Nanobody variants against cytidine deaminase

The target is cytidine deaminase: MDEQVKSKLLEAAAQALENAYSPYSGISVAAAVMDDRGRIFSGVNVENASLGLTICAERNAIARAVADGAKSIEAVLIISSIGAIPPCGACRQVIAEFAMPETPILLAFEGKIIEERTLGELLPDAFKLNRDKGRS

The starting nanobody, numbered sequentially along its chain: ELQLVESGGGLVQAGGSLTVSCAASGRTLRVINEGWSRQAPGKERELVAGINSKGEIFYADTVKGRFTISRDNAKNTLYLQMNSLKPEDTAMYYCAAFVFDSSGKFAYYWGQGTQVTVSG

Backbone model:
């Protein structure tokens, strides 16, 4: 992946980070995703008093991209206030709905990209429904 | 350039209390997150407490209920009040800030640290 794209993703996520809503954990998370047209969308975690209703930064970024017409996600960057944290299992599955196994997942902390993984490394054998294969 | 200077470290007996301070000077456009990390000899640096620009607070499980982070915006100073100290809390304590600096870049700044030693 181009270093300029990595830099743009990092800047977008860092820009969004201060808007994270984390009154219960104090853990701020932001994500930036790139769509099939090279557009970048950010999202932040939004906690809820009912913790099961918390929406992670990655899902918010993807929802924003899709609402603006994105057809696929080509890269994901995640920045957090506590470390280079991989997406949770639910967020990996949401990413997998729109991204190929080769899709880079960048983990950032302290304003720097610490780790670069692929979606396939994080979620091998992702759950898929295919109309031709999944009809049972 | 943002500069962070810690103070208030020292020797304290187990069960005691200590407050460390971090004075910030220099220019930034916005502070995103700030916090306290610690590093004991031979161990990796560990974030123990953090506070964001909205005042939302993180504590590591190892210090929750014993440590309190706070910020005095008028003095531009970050505090860590440490109660019920244990020998395991012995470490160099660093303050740090993630900021949007005056050069227009997101950057992370560290102080030089203050030593906390818990005996007993």
């Amino acid at each position: 992946m181009d270093e300029q794209v990595k830099s743009k993703l990092l800047e977008a996520a860092a820009q969004a980070l201060e808007n994270a809503y984390s009154p219960y954990s104090g853990i701020s998370v932001a994500a930036a995703v790139m769509d099939d047209r090279g557009r970048i969308f950010s999202g932040v975690n939004v906690e809820n008093a009912s913790l099961g209703l918390t929406i992670c930064a990655e899902r918010n970024a993807i929802a924003r991209a899709v609402a603006d017409g994105a057809k696929s996600i080509e890269a994901v960057l995640i920045i957090s206030s506590i470390g280079a944290i991989p997406p949770c299992g639910a967020c990996r599955q949401v990413i997998a709905e729109f991204a190929m196994p080769e899709t880079p997942i960048l983990l950032a902390f302290e304003g720097k990209i610490i780790e670069e993984r692929t979606l396939g490394e994080l979620l091998p054998d992702a759950f898929k429904l295919n109309r031709d294969k999944g009809r049972s | 350039e943002l500069q962070l200077v810690e103070s208030g470290g020292g020797l304290v007996q187990a069960g005691g209390s200590l407050t460390v301070s971090c004075a910030a000077s220099g220019r930034t456009l916005r502070v995103i997150n700030e916090g306290w990390s610690r590093q004991a000899p031979g161990k990796e640096r560990e974030l123990v407490a953090g506070i964001n620009s909205k005042g939302e607070i993180f504590y590591a499980d190892t210090v929750k209920g014993r440590f309190t982070i706070s910020r005095d915006n008028a003095k531009n100073t970050l505090y860590l009040q440490m109660n019920s100290l244990k020998p395991e809390d012995t470490a160099m304590y660093y303050c740090a800030a993630f900021v949007f600096d005056s050069s227009g870049k997101f950057a992370y700044y560290w102080g030089q640290g203050t030593q906390v030693t818990v005996s007993g």

All structures and binding changes here are computational predictions, not experimental observations.

1. The binder is altered in CDR1 by changing asparagine 33, which only grazes target Leu17, Ser28 and Ser81, to tyrosine. Its predicted grip tightens, making this the best design so far. Tyr33 packs against Leu17 and Ser81, probably filling space that asparagine leaves open. Contacts also shift in CDR3, where binder Phe100 takes over from Phe106 at target Gln15.

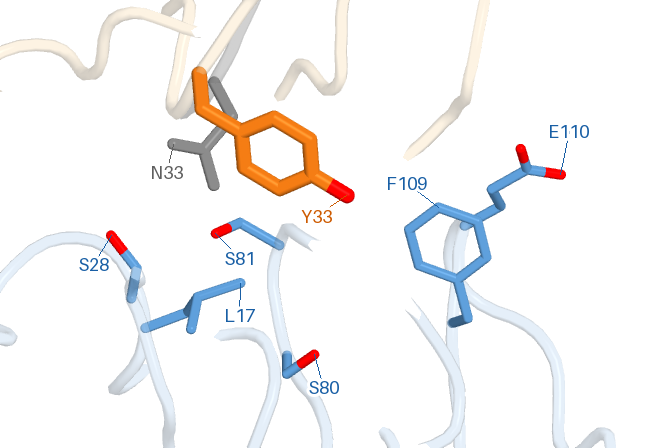
Asparagine 33 (gray) to tyrosine (orange), with target residues including Leu17, Ser28 and Ser81 in blue. The close-ups each come from a single predicted structure, whose polar contacts are dashed; the description keeps to bonds found in a majority of the models.

2. Binder Tyr33 rests on target Leu17 and Ser81, and Phe58 in CDR2 on Gly26, Ile27 and Ile82. With tyrosine 33 to alanine and phenylalanine 58 to asparagine installed, the nanobody is predicted to be a far inferior binder, and neither is kept. It cannot be placed reliably on the target. Losing two aromatic surfaces is the likely cause, though their shares cannot be separated.

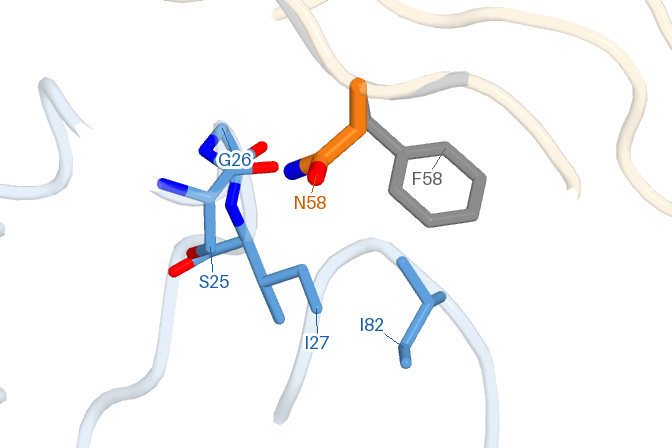
Phenylalanine 58 to asparagine, laid onto the earlier pose beside target Gly26, Ile27 and Ile82.

3. Gly104 in CDR3 barely reaches target Glu11 and Gln15. Under the substitution of glycine 104 to asparagine, computed binding is better, and we carry it forward. The backbone of Asn104 hydrogen-bonds to Gln15, and binder Phe98 gains contact with target Ala14. Since the bond uses the main chain, asparagine may help by favoring a suitable loop conformation.

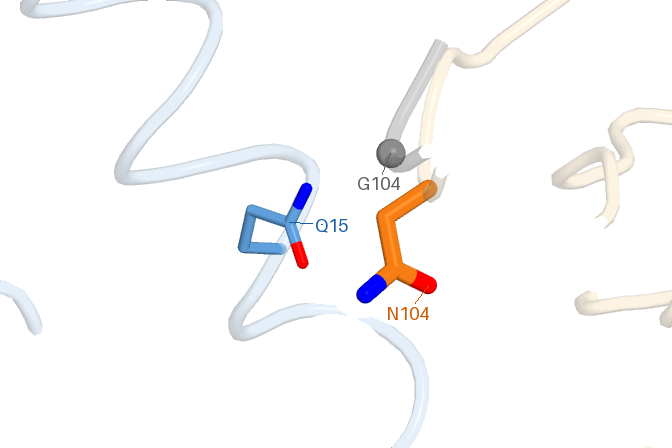
Glycine 104 to asparagine, with target Gln15.

4. Phenylalanine 106 to methionine replaces a CDR3 ring lying against target Leu10, Glu11, Ala14 and Gly111. Set against the best design so far, this mutant is predicted to bind about equally well, so Phe106 stays. Methionine covers the same residues, suggesting that a flexible hydrophobic chain can stand in for the ring. Added contacts from binder Arg30 to target Gln15 and binder Phe98 to target Ile79 bring no evident net gain.

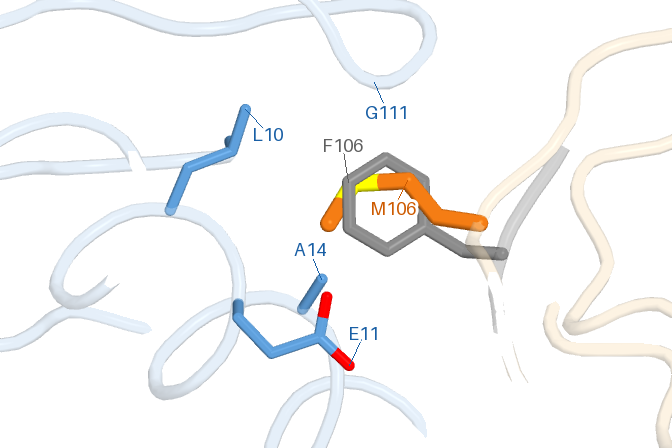
Phenylalanine 106 to methionine, with target Leu10, Glu11, Ala14 and Gly111.

5. Arg30 in CDR1 forms a salt bridge with target Glu18, while Lys54 in CDR2 hydrogen-bonds to the target backbone at Asn19 and Ala20. After arginine 30 to serine and lysine 54 to arginine, modelled binding is far worse than that of the best design so far, and both are dropped. No dependable pose emerges. Serine cannot keep the salt bridge, and arginine may fit poorly in lysine's place; either could be responsible.

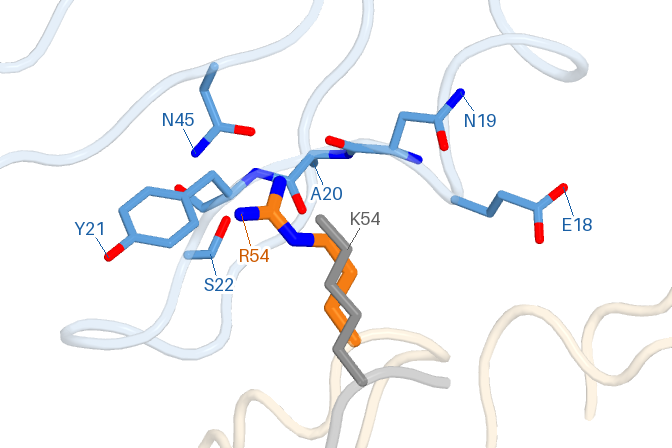
Lysine 54 to arginine, superimposed on the earlier pose near target Glu18, Asn19 and Ala20.

6. Tyrosine 33 to glutamine and phenylalanine 100 to tryptophan change binder rings that touch target Leu17 and Ser81, and Ala14 and Gln15, respectively. Predicted affinity sinks far below the best design so far, which stands. Gln33 keeps only Ser81 and Trp100 only Gln15, and binder Phe98 trades target Ala14 for Ile79. Lost nonpolar packing on the target helix plausibly explains the drop.

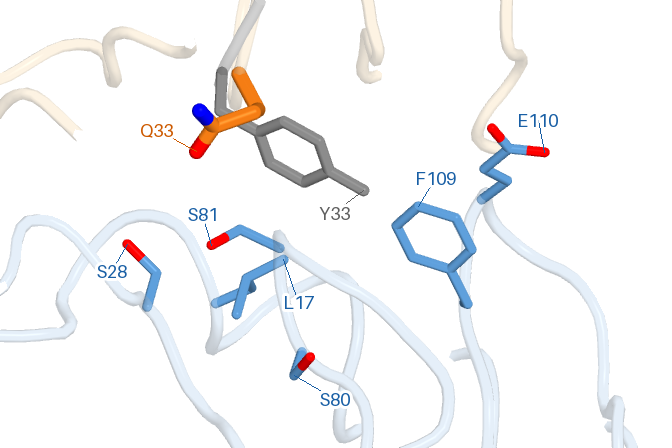
Tyrosine 33 to glutamine, with target Leu17, Ser28 and Ser81.

7. In CDR3, Phe100 lies on target Ala14 and Gln15, and Phe106 on Leu10, Glu11, Ala14 and Gly111. The binder is altered by phenylalanine 100 to asparagine and phenylalanine 106 to asparagine. Its computed grip loosens greatly, so both rings stay. The complex is too uncertain to read contacts from, but small polar amides are presumably poor cover for this helix face.

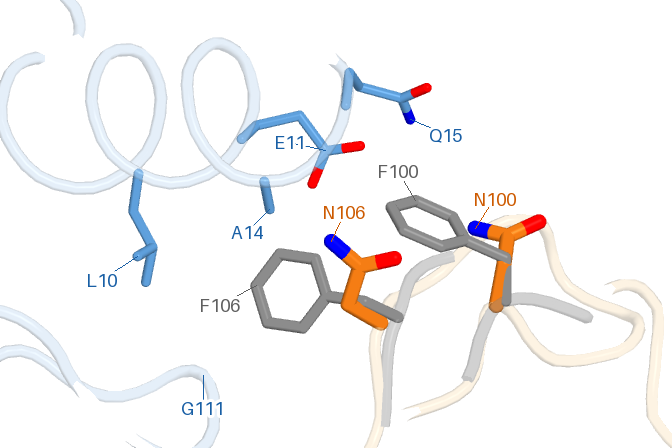
Phenylalanines 100 and 106 to asparagine, laid onto the earlier pose by target Leu10, Glu11, Ala14 and Gln15.

8. In CDR2, Glu56 touches target Ser22 and Pro23 and hydrogen-bonds to the Ser22 backbone, while Phe58 covers Gly26, Ile27 and Ile82. With glutamate 56 to phenylalanine and phenylalanine 58 to tyrosine installed, the nanobody is expected to be a superior binder, and both go forward. Phe56 spreads across target Tyr21, Ser22 and Pro23, and Tyr58 keeps the old ring's partners. Broader packing may outweigh the lost hydrogen bonds, to Ser22 and from binder Lys54 to target Ala20, but neither substitution is tested alone.

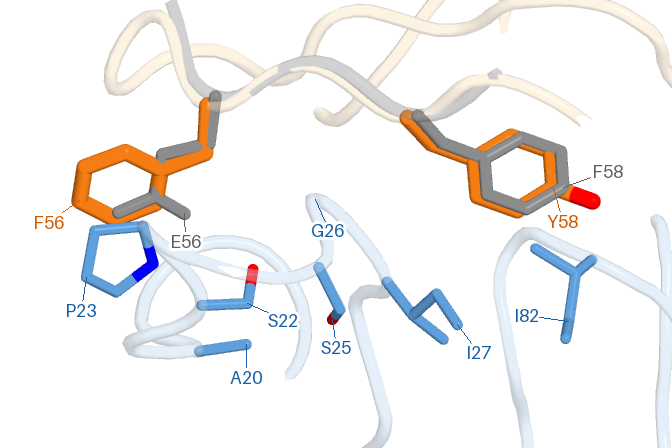
Glutamate 56 to phenylalanine and phenylalanine 58 to tyrosine, with target Ser22, Pro23, Gly26, Ile27 and Ile82.

9. Between those rings, binder Ile57 just brushes target Ser25 and Gly26. Under isoleucine 57 to valine, predicted binding is essentially unaffected, and isoleucine is retained. Valine makes the same glancing contact, so the missing carbon probably contributes little.

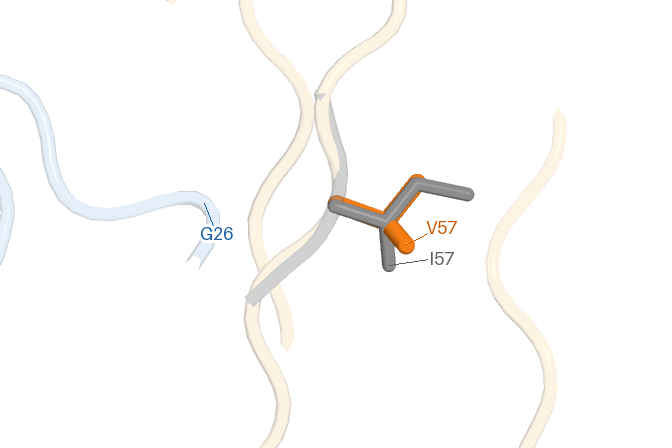
Isoleucine 57 to valine, with target Gly26.

10. Tyrosine 33 to glutamate puts a charge where the binder's ring meets target Leu17 and Ser81. Set against the best design so far, this mutant is a weaker binder in the prediction and is set aside. Glu33 keeps Leu17 and hydrogen-bonds to target Ser28, but loses Ser81, and binder Arg30 no longer packs against target Glu18. The new bond probably cannot repay removing the ring and partly burying a carboxylate.

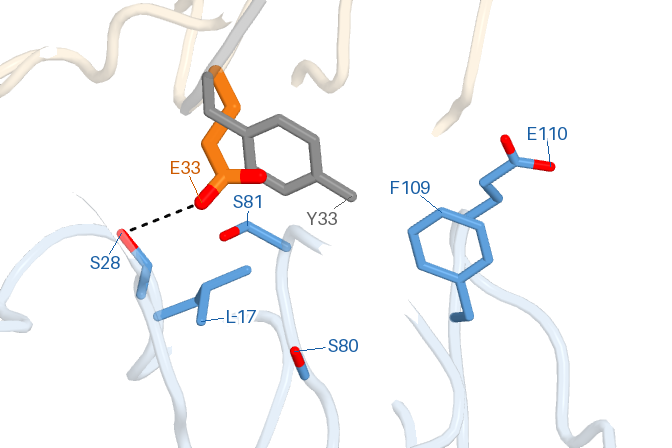
Tyrosine 33 to glutamate, with target Leu17, Ser28 and Ser81.

11. Tyrosine 33 to serine leaves the binder a hydroxyl but removes the ring that touches target Leu17 and Ser81. Computed binding is worse than that of the best design so far, so tyrosine remains. Ser33 makes no lasting target contact and is probably too short to span the gap.

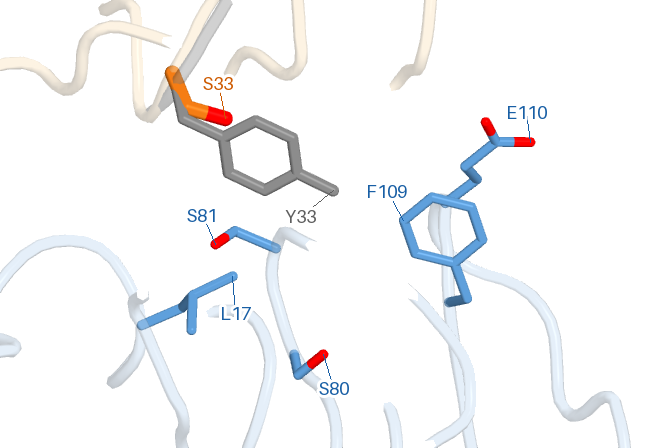
Tyrosine 33 to serine, with target Leu17, Ser80 and Ser81.

12. Tyrosine 108 to glutamate replaces a CDR3 ring that leans on target Glu110. Predicted affinity falls far below the best design so far, and the substitution is discarded. No clear binding arrangement is found. The likely trouble is lost packing combined with a negative charge placed beside another.

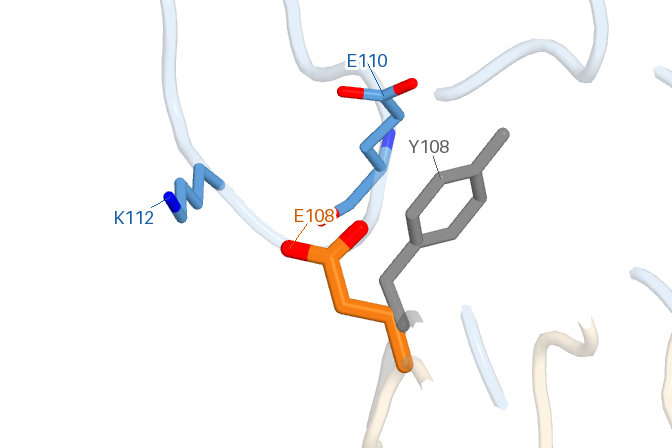
Tyrosine 108 to glutamate, with target Glu110 and Lys112.

13. Binder Phe98 sits against target Leu17, Ile79 and Gly111, and binder Phe100 against Gln15. The nanobody is altered by phenylalanine 98 to tryptophan and phenylalanine 100 to tyrosine. Its modelled grip loosens sharply, and neither is kept. Trp98 adds target Phe109 and Glu110 but leaves Leu17, as does binder Tyr33, while Tyr100 still meets Gln15. The larger rings may disturb the fit around Leu17, though neither can be blamed alone.

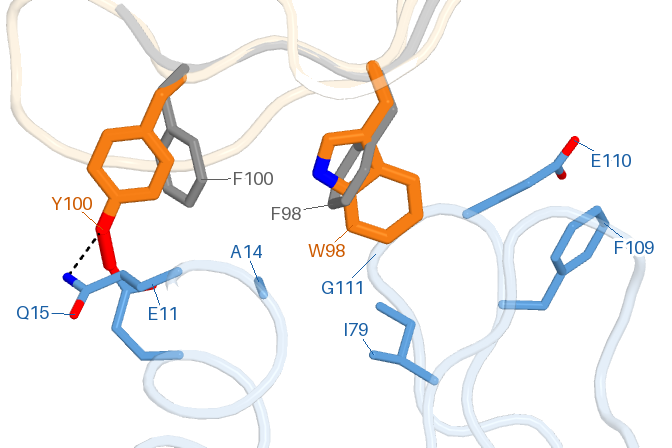
Phenylalanine 98 to tryptophan and phenylalanine 100 to tyrosine, with target Gln15, Ile79, Phe109 and Glu110.

14. Binder Arg30 pairs with target Glu18, and binder Phe56 lies along Tyr21, Ser22 and Pro23. With arginine 30 to tyrosine and phenylalanine 56 to proline installed, the nanobody is predicted to be a much poorer binder, so both are dropped. Its position on the target becomes uncertain. Tyrosine cannot supply the positive charge, and proline removes an aromatic surface and may distort CDR2.

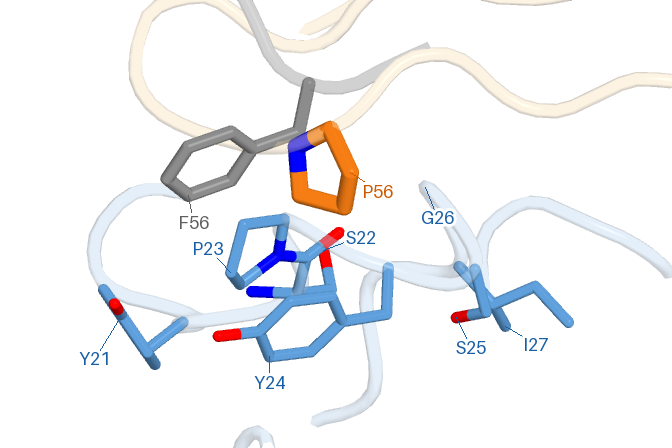
Phenylalanine 56 to proline, superimposed on the earlier pose beside target Tyr21, Ser22 and Pro23.

15. In CDR2, Ser53 skims target Glu18, and Tyr58 covers Gly26, Ile27 and Ile82. After serine 53 to threonine and tyrosine 58 to asparagine, predicted binding is far worse than that of the best design so far, which is retained. Thr53 stays marginal, whereas Asn58 keeps Gly26 and Ile27 but loses Ile82. That hydrophobic contact is the likelier loss to matter, although threonine may contribute.

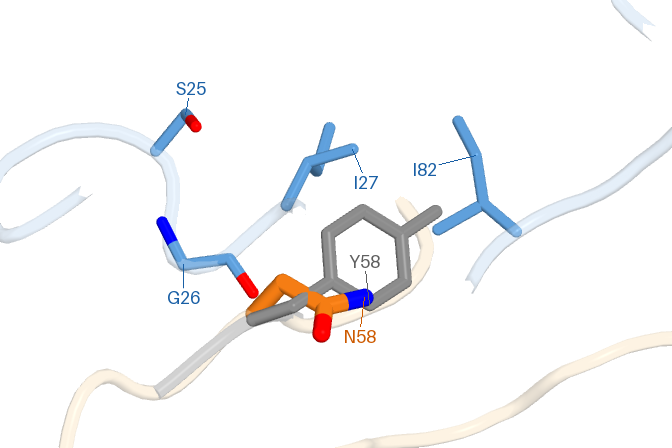
Tyrosine 58 to asparagine, with target Gly26, Ile27 and Ile82.

The best design overall is mutant 8, which carries Tyr33, Phe56, Tyr58 and Asn104 and is predicted to bind far better than the start, with a confidently modelled interface: ELQLVESGGGLVQAGGSLTVSCAASGRTLRVIYEGWSRQAPGKERELVAGINSKGFIYYADTVKGRFTISRDNAKNTLYLQMNSLKPEDTAMYYCAAFVFDSSNKFAYYWGQGTQVTVSG

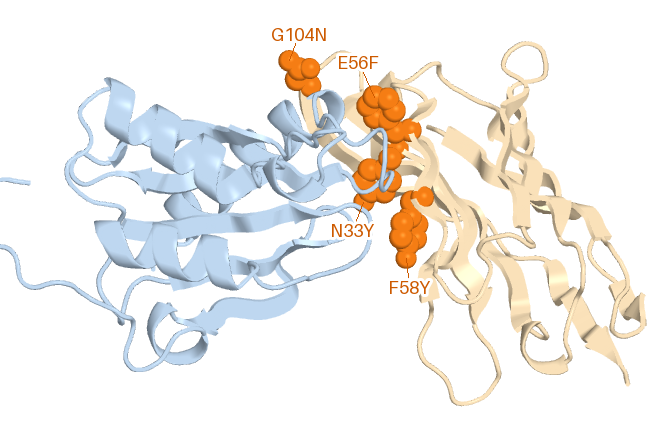
The final complex, with the target pale blue, the binder pale orange and side chains that differ from the start as orange spheres.

The predictions favor a largely aromatic binding face. At binder position 33, tyrosine reaches both target Leu17 and Ser81 and outperforms asparagine, glutamate and serine. In CDR2, Phe56 and Tyr58 are favored together, covering the target loop from Tyr21 to Ile27 and reaching Ile82. In CDR3, Phe98, Phe100 and Phe106 line the target helix, with methionine an acceptable alternative at 106. Binder Tyr108 suits target Glu110, and asparagine is preferred to glycine at 104, although its hydrogen bond is not evident in the final complex.

Around these rings, the favored design keeps binder Arg30 paired with target Glu18, binder Asn52 bonded to target Ser28, and binder Lys54 against target Asn19, though none is tested alone. The predictions argue against glutamate at 33 or 108, against trading interface rings for small or polar side chains, and against enlarging 98 and 100 together.